A loop histidine of bacterial dihydrofolate reductase lay where the second and third helices of the starting minibinder both met the enzyme. All structures and binding outcomes described here were computed, and none was measured experimentally.

Target sequence: MNLIVNADKNWGIGRENQLLVHIPNDMKMFRQTTTGKVVVMGRKTLESFPNGMPLPKRTNIVLTTDQDYDGRGAIVVHSEDELFEELKQYADEDIFIIGGESIYRMMLPYCDTAYVTRLDYAYDADTYFPDLDARKEWEIVKESEEQTYFDLEYVFLKYQRRNDD

Starting binder: EEEEEEEAEEEADEILIRLFELIFAFLYNRFQPKYFKKYGNPDGKLTFPQFHEKYMGLPVYKFIWYIFWFLLELLAELAEEEEEEEEEEE

The predicted pose of the binder on its target:
Amino acid sequence: MNLIVNADKNWGIGRENQLLVHIPNDMKMFRQTTTGKVVVMGRKTLESFPNGMPLPKRTNIVLTTDQDYDGRGAIVVHSEDELFEELKQYADEDIFIIGGESIYRMMLPYCDTAYVTRLDYAYDADTYFPDLDARKEWEIVKESEEQTYFDLEYVFLKYQRRNDD
Amino acid sequence: EEEEEEEAEEEADEILIRLFELIFAFLYNRFQPKYFKKYGNPDGKLTFPQFHEKYMGLPVYKFIWYIFWFLLELLAELAEEEEEEEEEEE
């Protein structure tokens, strides 16, 4: 399975249920990477989308403990066990964990690939992604050229879990 | 004579991104003096990350971002339909 995340210098990913920054070229990368695929998220992430609607042209799966949650077209699962049961029908390479913090932390042990947009700035974040550079099992296997959005610099990184097996 | 292979599939996305960036640069310049005086940077203007962090919640910004997002998804949808039609003919 894959993770996809936009993270600042301190691995910050959000503030008050919002992304730290909107970068048009990053949204294009996200759309191109996930269109036609399966995206897995928590309730707060779905609710942060325009009108709280699932992303078009993707299979949306929302994990929430709210048994009566209306996903508005998203597949709703209510536990880790339900989530993994739902995921059995999809190819592993087609599954993308898109947040937020609790979902990233829950799913990280089951992922072998992470697409990280890394920002060269430290925002005032209240949610974080696990520091992959501090984990020996994760390594950068691809790095884009430096990207800019006004005076903000960033790179697209691909991490892979080392195959020690 | 220049014969360059242009990636037509990316050209429309690049135009859309450039248009959004021009509109947002206008908003960034339009709101600078008003909000800076309230929040006090010594050099007379906010950096882009500071501006973005404070202004992502403005209705006009959200509206423009959502229009951009909608158009970006529409362009991808049109490109996928063309690919599916070609595959079905085979």

Each step mutated the binder and compared the variant with the parent sequence, the best design up to that point.

## Step 1: Y61K/L72I

Y61 hydrogen-bonded to target H22, and L72 lay against target M27, K28 and R31. Mutating both was predicted to diminish binding sharply. No reliable pose emerged, perhaps because the third helix was disturbed at two separate contacts.

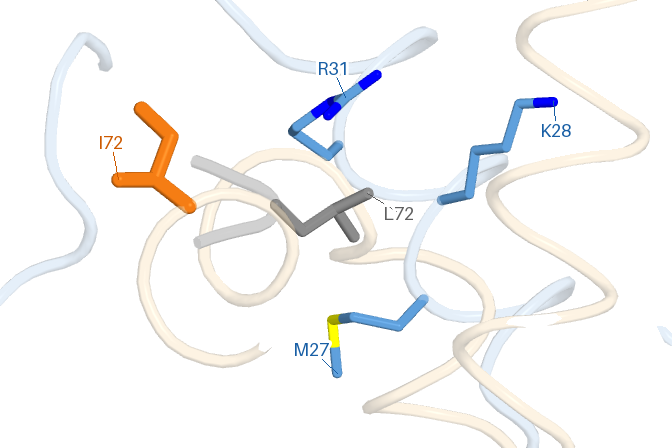
L72I overlaid on the earlier pose near target M27, K28 and R31, with the old side chain gray, the new one orange and target residues blue. In every panel, a dashed line is a polar contact in that particular model; a bond that most other predictions lack is treated as absent in the text.

## Step 2: E10D/F48L/W69F/L72A

E10 paired with target K28, F48 met target Y149 and F150, and W69 and L72 shared target M27. The variant ranked lower and could not be placed with confidence. All four side chains had shrunk, plausibly costing reach and buried surface.

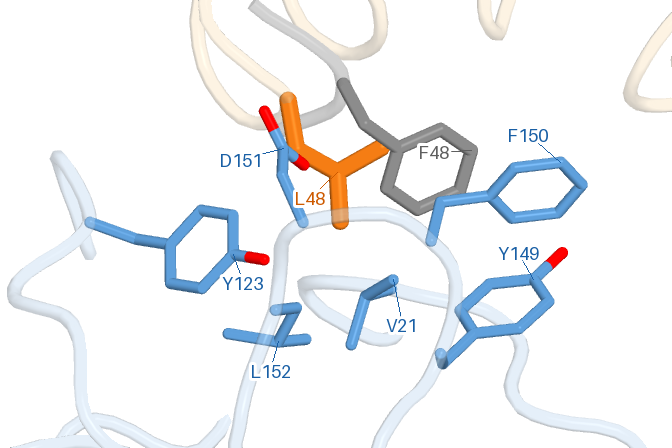
F48L beside target V21, Y149, F150 and L152.

## Step 3: E21K/Y66F

E21 rested on target Y149, and Y66 on target P50. The prediction scarcely moved, and the parent was retained. Both contacts survived, suggesting that neither depended on the acid or the hydroxyl.

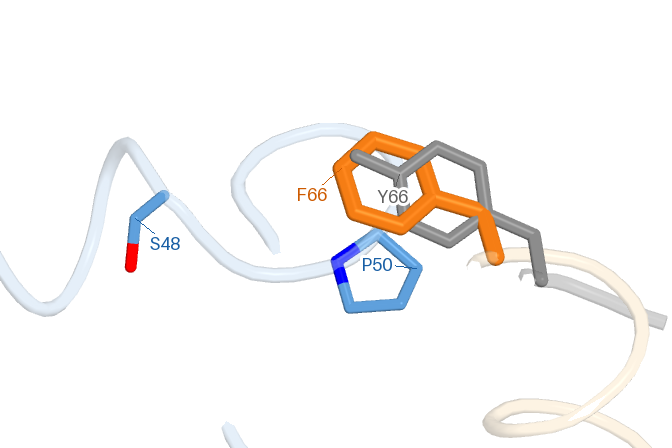
Y66F beside target S48 and P50.

## Step 4: F20Y/K62Q

Neither F20 nor K62 had a stable contact with the target. Predicted affinity increased, and both mutations were carried forward. Y20 now packed against target P24, Q62 grazed target Q18 and H22, and binder F48 gained target V21 and L152. Aromatic rings pack well on proline, so Y20 may have helped, although it was not tested alone.

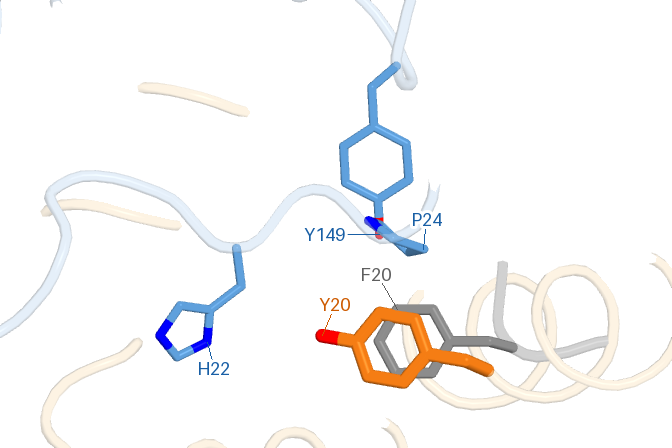
F20Y beside target H22, P24 and Y149.

## Step 5: E21R/E73I

E21 touched target Y149, while E73 lay against target R31 and P56 and formed a salt bridge with target R58. Computed binding fell steeply, leaving no dependable pose. Since position 21 had tolerated lysine, removal of the E73 charge from this basic patch was the likelier cause.

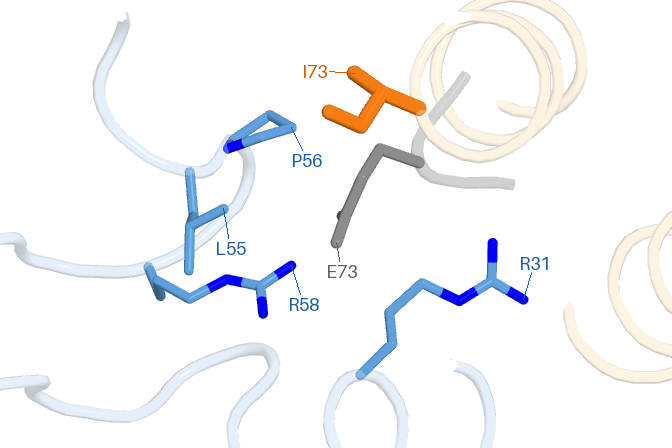
E73I beside target R31, P56 and R58.

## Step 6: F48Y/E53Q/M56I/F70Y

F48 contacted target V21, Y149, F150 and L152, and E53 bonded to the backbone of target D124, close to its acidic side chain. M56 met target H22, and F70 brushed target P50. This variant came out ahead in the prediction and became the parent sequence.

Y48 added a hydrogen bond to the target's H22 backbone, I56 kept its predecessor's contact, and Y70 settled onto target P50. Q53 preserved the backbone bond without placing like charges together. Any of these could have contributed.

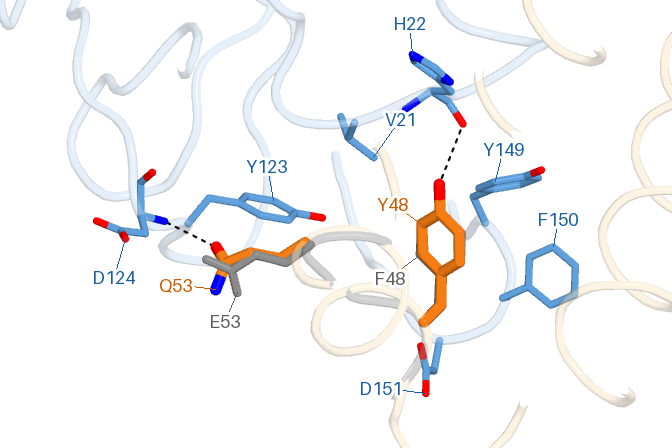
F48Y/E53Q beside target V21, H22, Y123, D124, Y149 and F150.

## Step 7: D13E/Q62I

D13 packed against target K28 and paired with target R31, while Q62 skimmed target Q18 and H22. The design ranked lower. E13 formed salt bridges to both basic residues, but I62 only grazed Q18, and binder L72 lost its backbone hydrogen bond to R31. The longer acid may have disturbed that neighbouring contact.

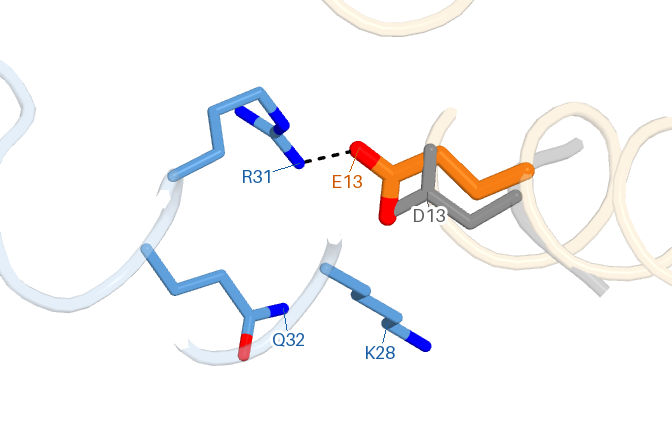
D13E beside target K28, R31 and Q32.

## Step 8: E10N/L72I/E73I/E77R

E10 and E73 paired with target K28 and R58, L72 sat on the target's M27–R31 stretch, and E77 met target P56 and K57. Predicted affinity decreased greatly, and the placement became uncertain. Removing three acids and adding an arginine probably suited this positively charged surface poorly.

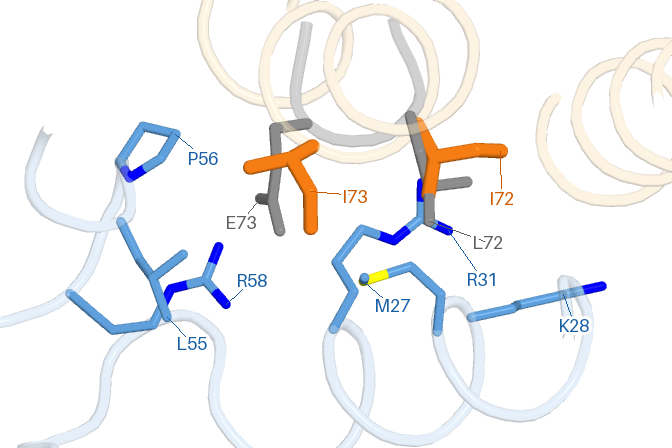
E73I/L72I beside target M27, K28, R31, P56 and R58.

## Step 9: H52I/Q62S

H52 hydrogen-bonded to the backbone of target L20 and H22, whereas Q62 made only glancing contacts. The pair came out far behind in the prediction. Neither new residue held a stable contact, and the second helix shifted, bringing binder P49 onto target Y149 and F150. Isoleucine has no polar side-chain atoms, which may have left the loop backbone without a partner.

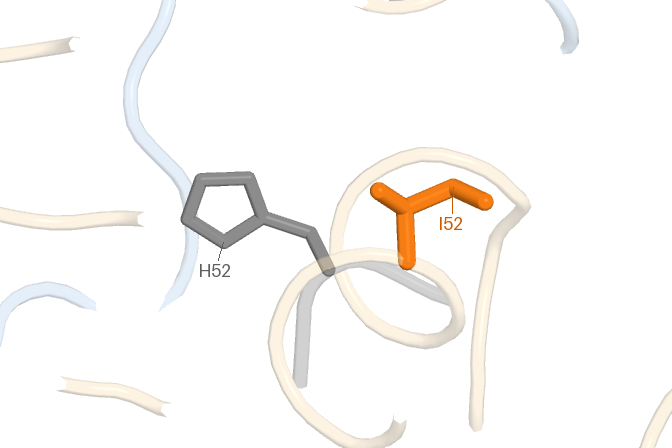
H52I, with the earlier binder overlaid on the new pose and no target residue drawn.

## Step 10: P49E/Q50H

Binder P49 nestled against target Y121, Y123 and L152, and Q50 just reached Y121. Computed binding went down markedly. E49 kept the packing but brought its charge near target D151, while H50 remained peripheral. Repulsion, loss of proline's rigidity, or both could have been responsible.

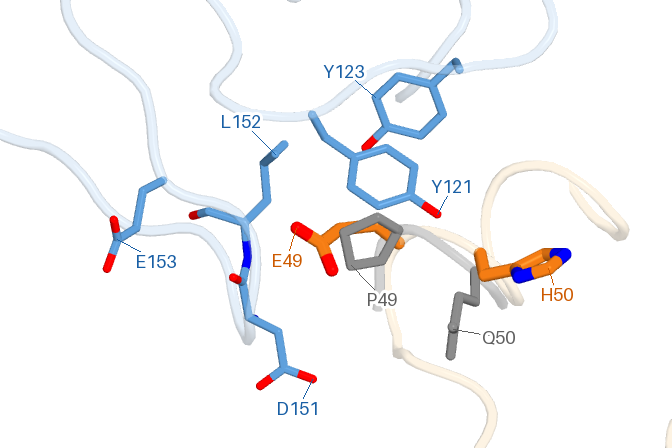
P49E/Q50H beside target Y121, Y123, D151, L152 and E153.

## Step 11: P49Q/H52L

P49 occupied the target's Y121/Y123 patch, and H52 bonded to the backbone of target L20 and H22. The variant ranked below the parent sequence. Q49 hydrogen-bonded to target Y123 and D151, but L52 only brushed target V21. The new bonds apparently could not offset losing the proline and the polar contact at position 52.

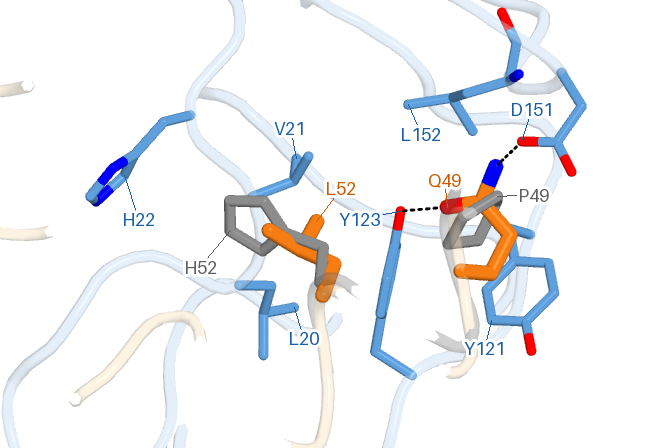
P49Q/H52L beside target V21, H22, Y121, Y123 and D151.

## Step 12: E10D/E14Q/Y20G/Q53Y

E10 and E14 both paired with target K28, Y20 covered target P24, and Q53 bonded to the target's D124 backbone. Together the mutations were predicted to diminish binding severely. With no trustworthy pose, the cause was unclear, though glycine both removed a ring and probably loosened the first helix.

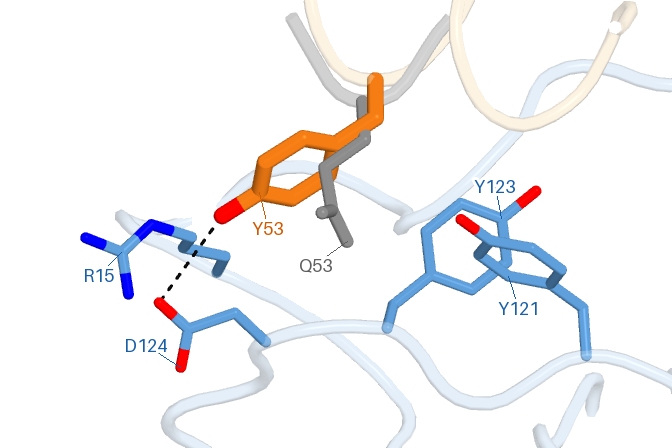
Q53Y beside target R15, Y121, Y123 and D124.

## Step 13: I17M/T47R/I56L/A76N

I17 touched target P24 and K28, T47 grazed target D151, I56 met target H22, and A76 lay on target R31. Predicted affinity decreased. Yet those contacts persisted, M17 added target N25, and N76 hydrogen-bonded to target T35 and K57. The contacts did not explain the decline.

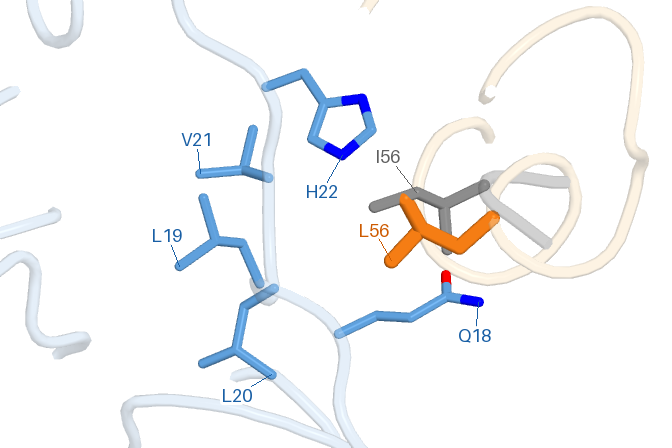
I56L beside target L20, V21 and H22.

## Step 14: Y48T/W69A

Y48 spanned target V21, Y149, F150 and L152, and W69 covered target M27, F49, P50 and L55. The design came out behind in the prediction. T48 hydrogen-bonded to target D151 but no longer reached V21 or F150, and A69 only skimmed M27 and P50. Both hydrophobic patches were probably left underfilled.

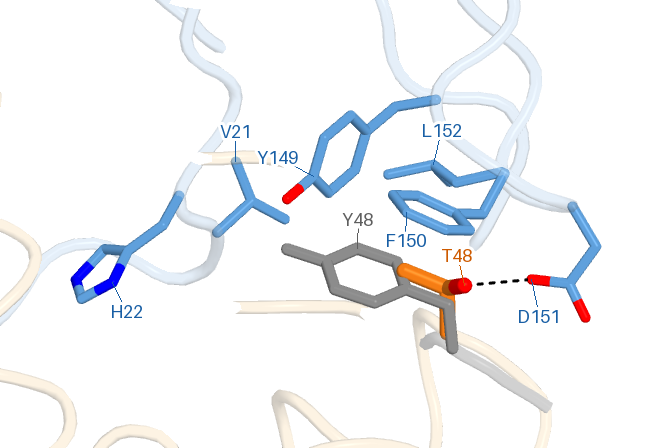
Y48T beside target V21, Y149, F150, D151 and L152.

## Step 15: H52E/Y66M

H52 bonded to the backbone of target L20 and H22, and Y66 by now only brushed target S48 and P50. These mutations were predicted to boost binding, and both were kept. E52 retained a bond to the H22 backbone, flexible M66 packed against P50, and binder Y61 gained packing with H22.

Glutamate, unlike isoleucine or leucine, could accept a hydrogen bond, suggesting that position 52 needed polarity more than a ring. Binder Y48 lost its V21 contact and H22 bond, as in steps 9 and 11, so those losses alone were unlikely to explain the earlier declines.

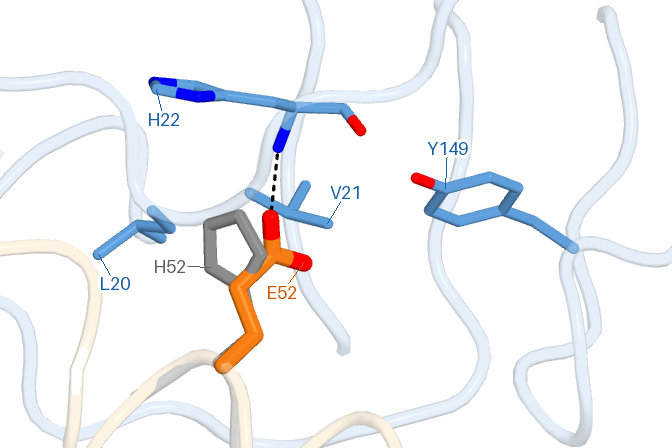
H52E beside target L20, V21, H22 and Y149.

## Step 16: Y39V/E80L

Y39 sat in a binder loop without a lasting target contact, and E80 formed a salt bridge with target K57. Computed binding held level, so the parent sequence stayed. V39 remained uninvolved and L80 still packed against K57, suggesting that this outlying salt bridge mattered little.

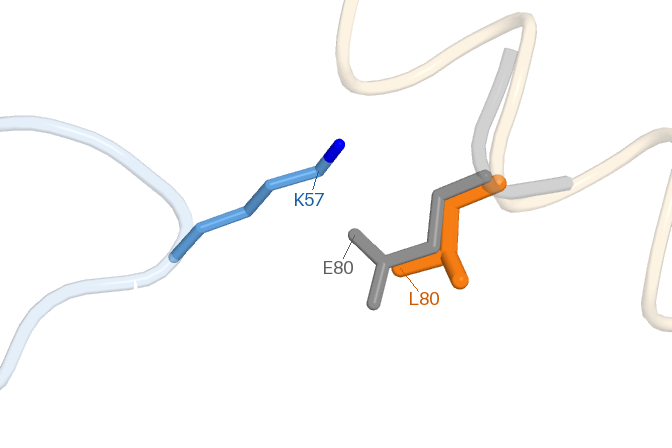
E80L beside target K57.

## Step 17: Y20F/Y48F/W69V/Y70F

Y20 and Y70 rested on target P24 and P50, Y48 on target Y149 and F150, and W69 on the target patch around M27. The variant ranked lower. F48 kept its contacts, but F20 and F70 disengaged, and V69 lost target F49 and L55. Reduced packing was the likely cause, although no single mutation was isolated.

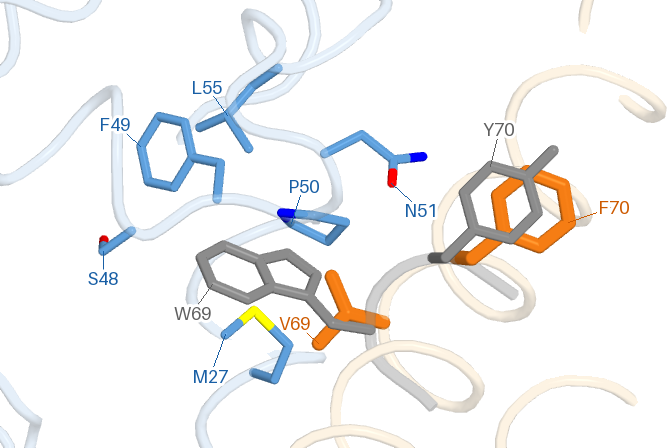
W69V/Y70F beside target M27, F49, P50 and L55.

## Step 18: Y20D/L72V

Y20 packed against target P24, and L72 against target M27, K28 and R31. Predicted affinity dropped sharply, and no convincing pose was found. Aspartate and valine are both smaller and less favourable in helices, so packing and helix stability may have suffered together.

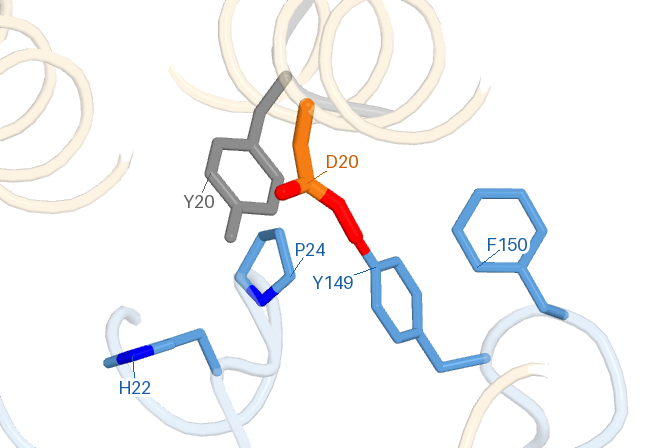
Y20D beside target H22, P24, Y149 and F150.

## The final design

The best design came from step 15 and carried F20Y/F48Y/H52E/E53Q/M56I/K62Q/Y66M/F70Y. It ranked far higher than the starting binder, with a confidently predicted interface.

Final sequence: EEEEEEEAEEEADEILIRLYELIFAFLYNRFQPKYFKKYGNPDGKLTYPQFEQKYIGLPVYQFIWMIFWYLLELLAELAEEEEEEEEEEE

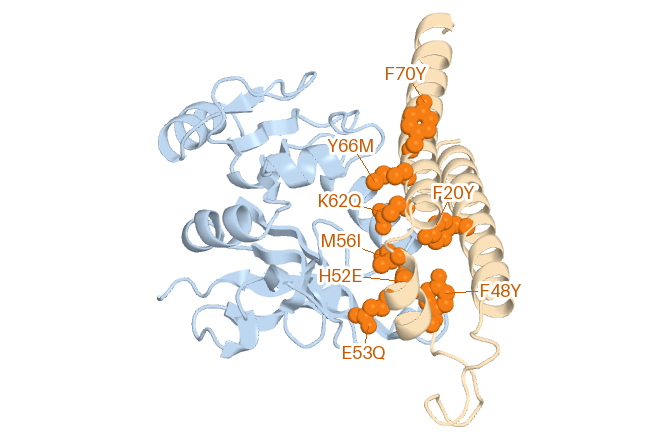
The final complex, with the target pale blue, the binder pale orange and side chains that differ from the start as orange spheres.

Because mutations always came in groups, the preferences of individual positions remained inferences. The predictions favoured a hydrophobic centre on the third helix, with W65 and F68 over target P24 and M27, a large W69 reaching target F49 and L55, and leucine at 72. Every variant that replaced W69 or L72 ranked lower. Tyrosines at 20 and 70 engaged the target's prolines better than phenylalanine did, and methionine suited position 66.

On the second helix, the predictions favoured an aromatic residue at 48 against target Y149 and F150, proline at 49, a polar side chain at 52 for the target's H22 backbone, and neutral glutamine at 53 beside target D124. Binder acids at 10, 13, 14 and 73 complemented target K28, R31 and R58, whereas positions 21, 39 and 80 appeared more tolerant.

The changes to avoid, on these predictions, were shrinking the central hydrophobic residues, removing the acid at 73, making position 52 aliphatic, and placing negative charge near target D151. Extra hydrogen bonds or salt bridges did not by themselves make a design rank higher.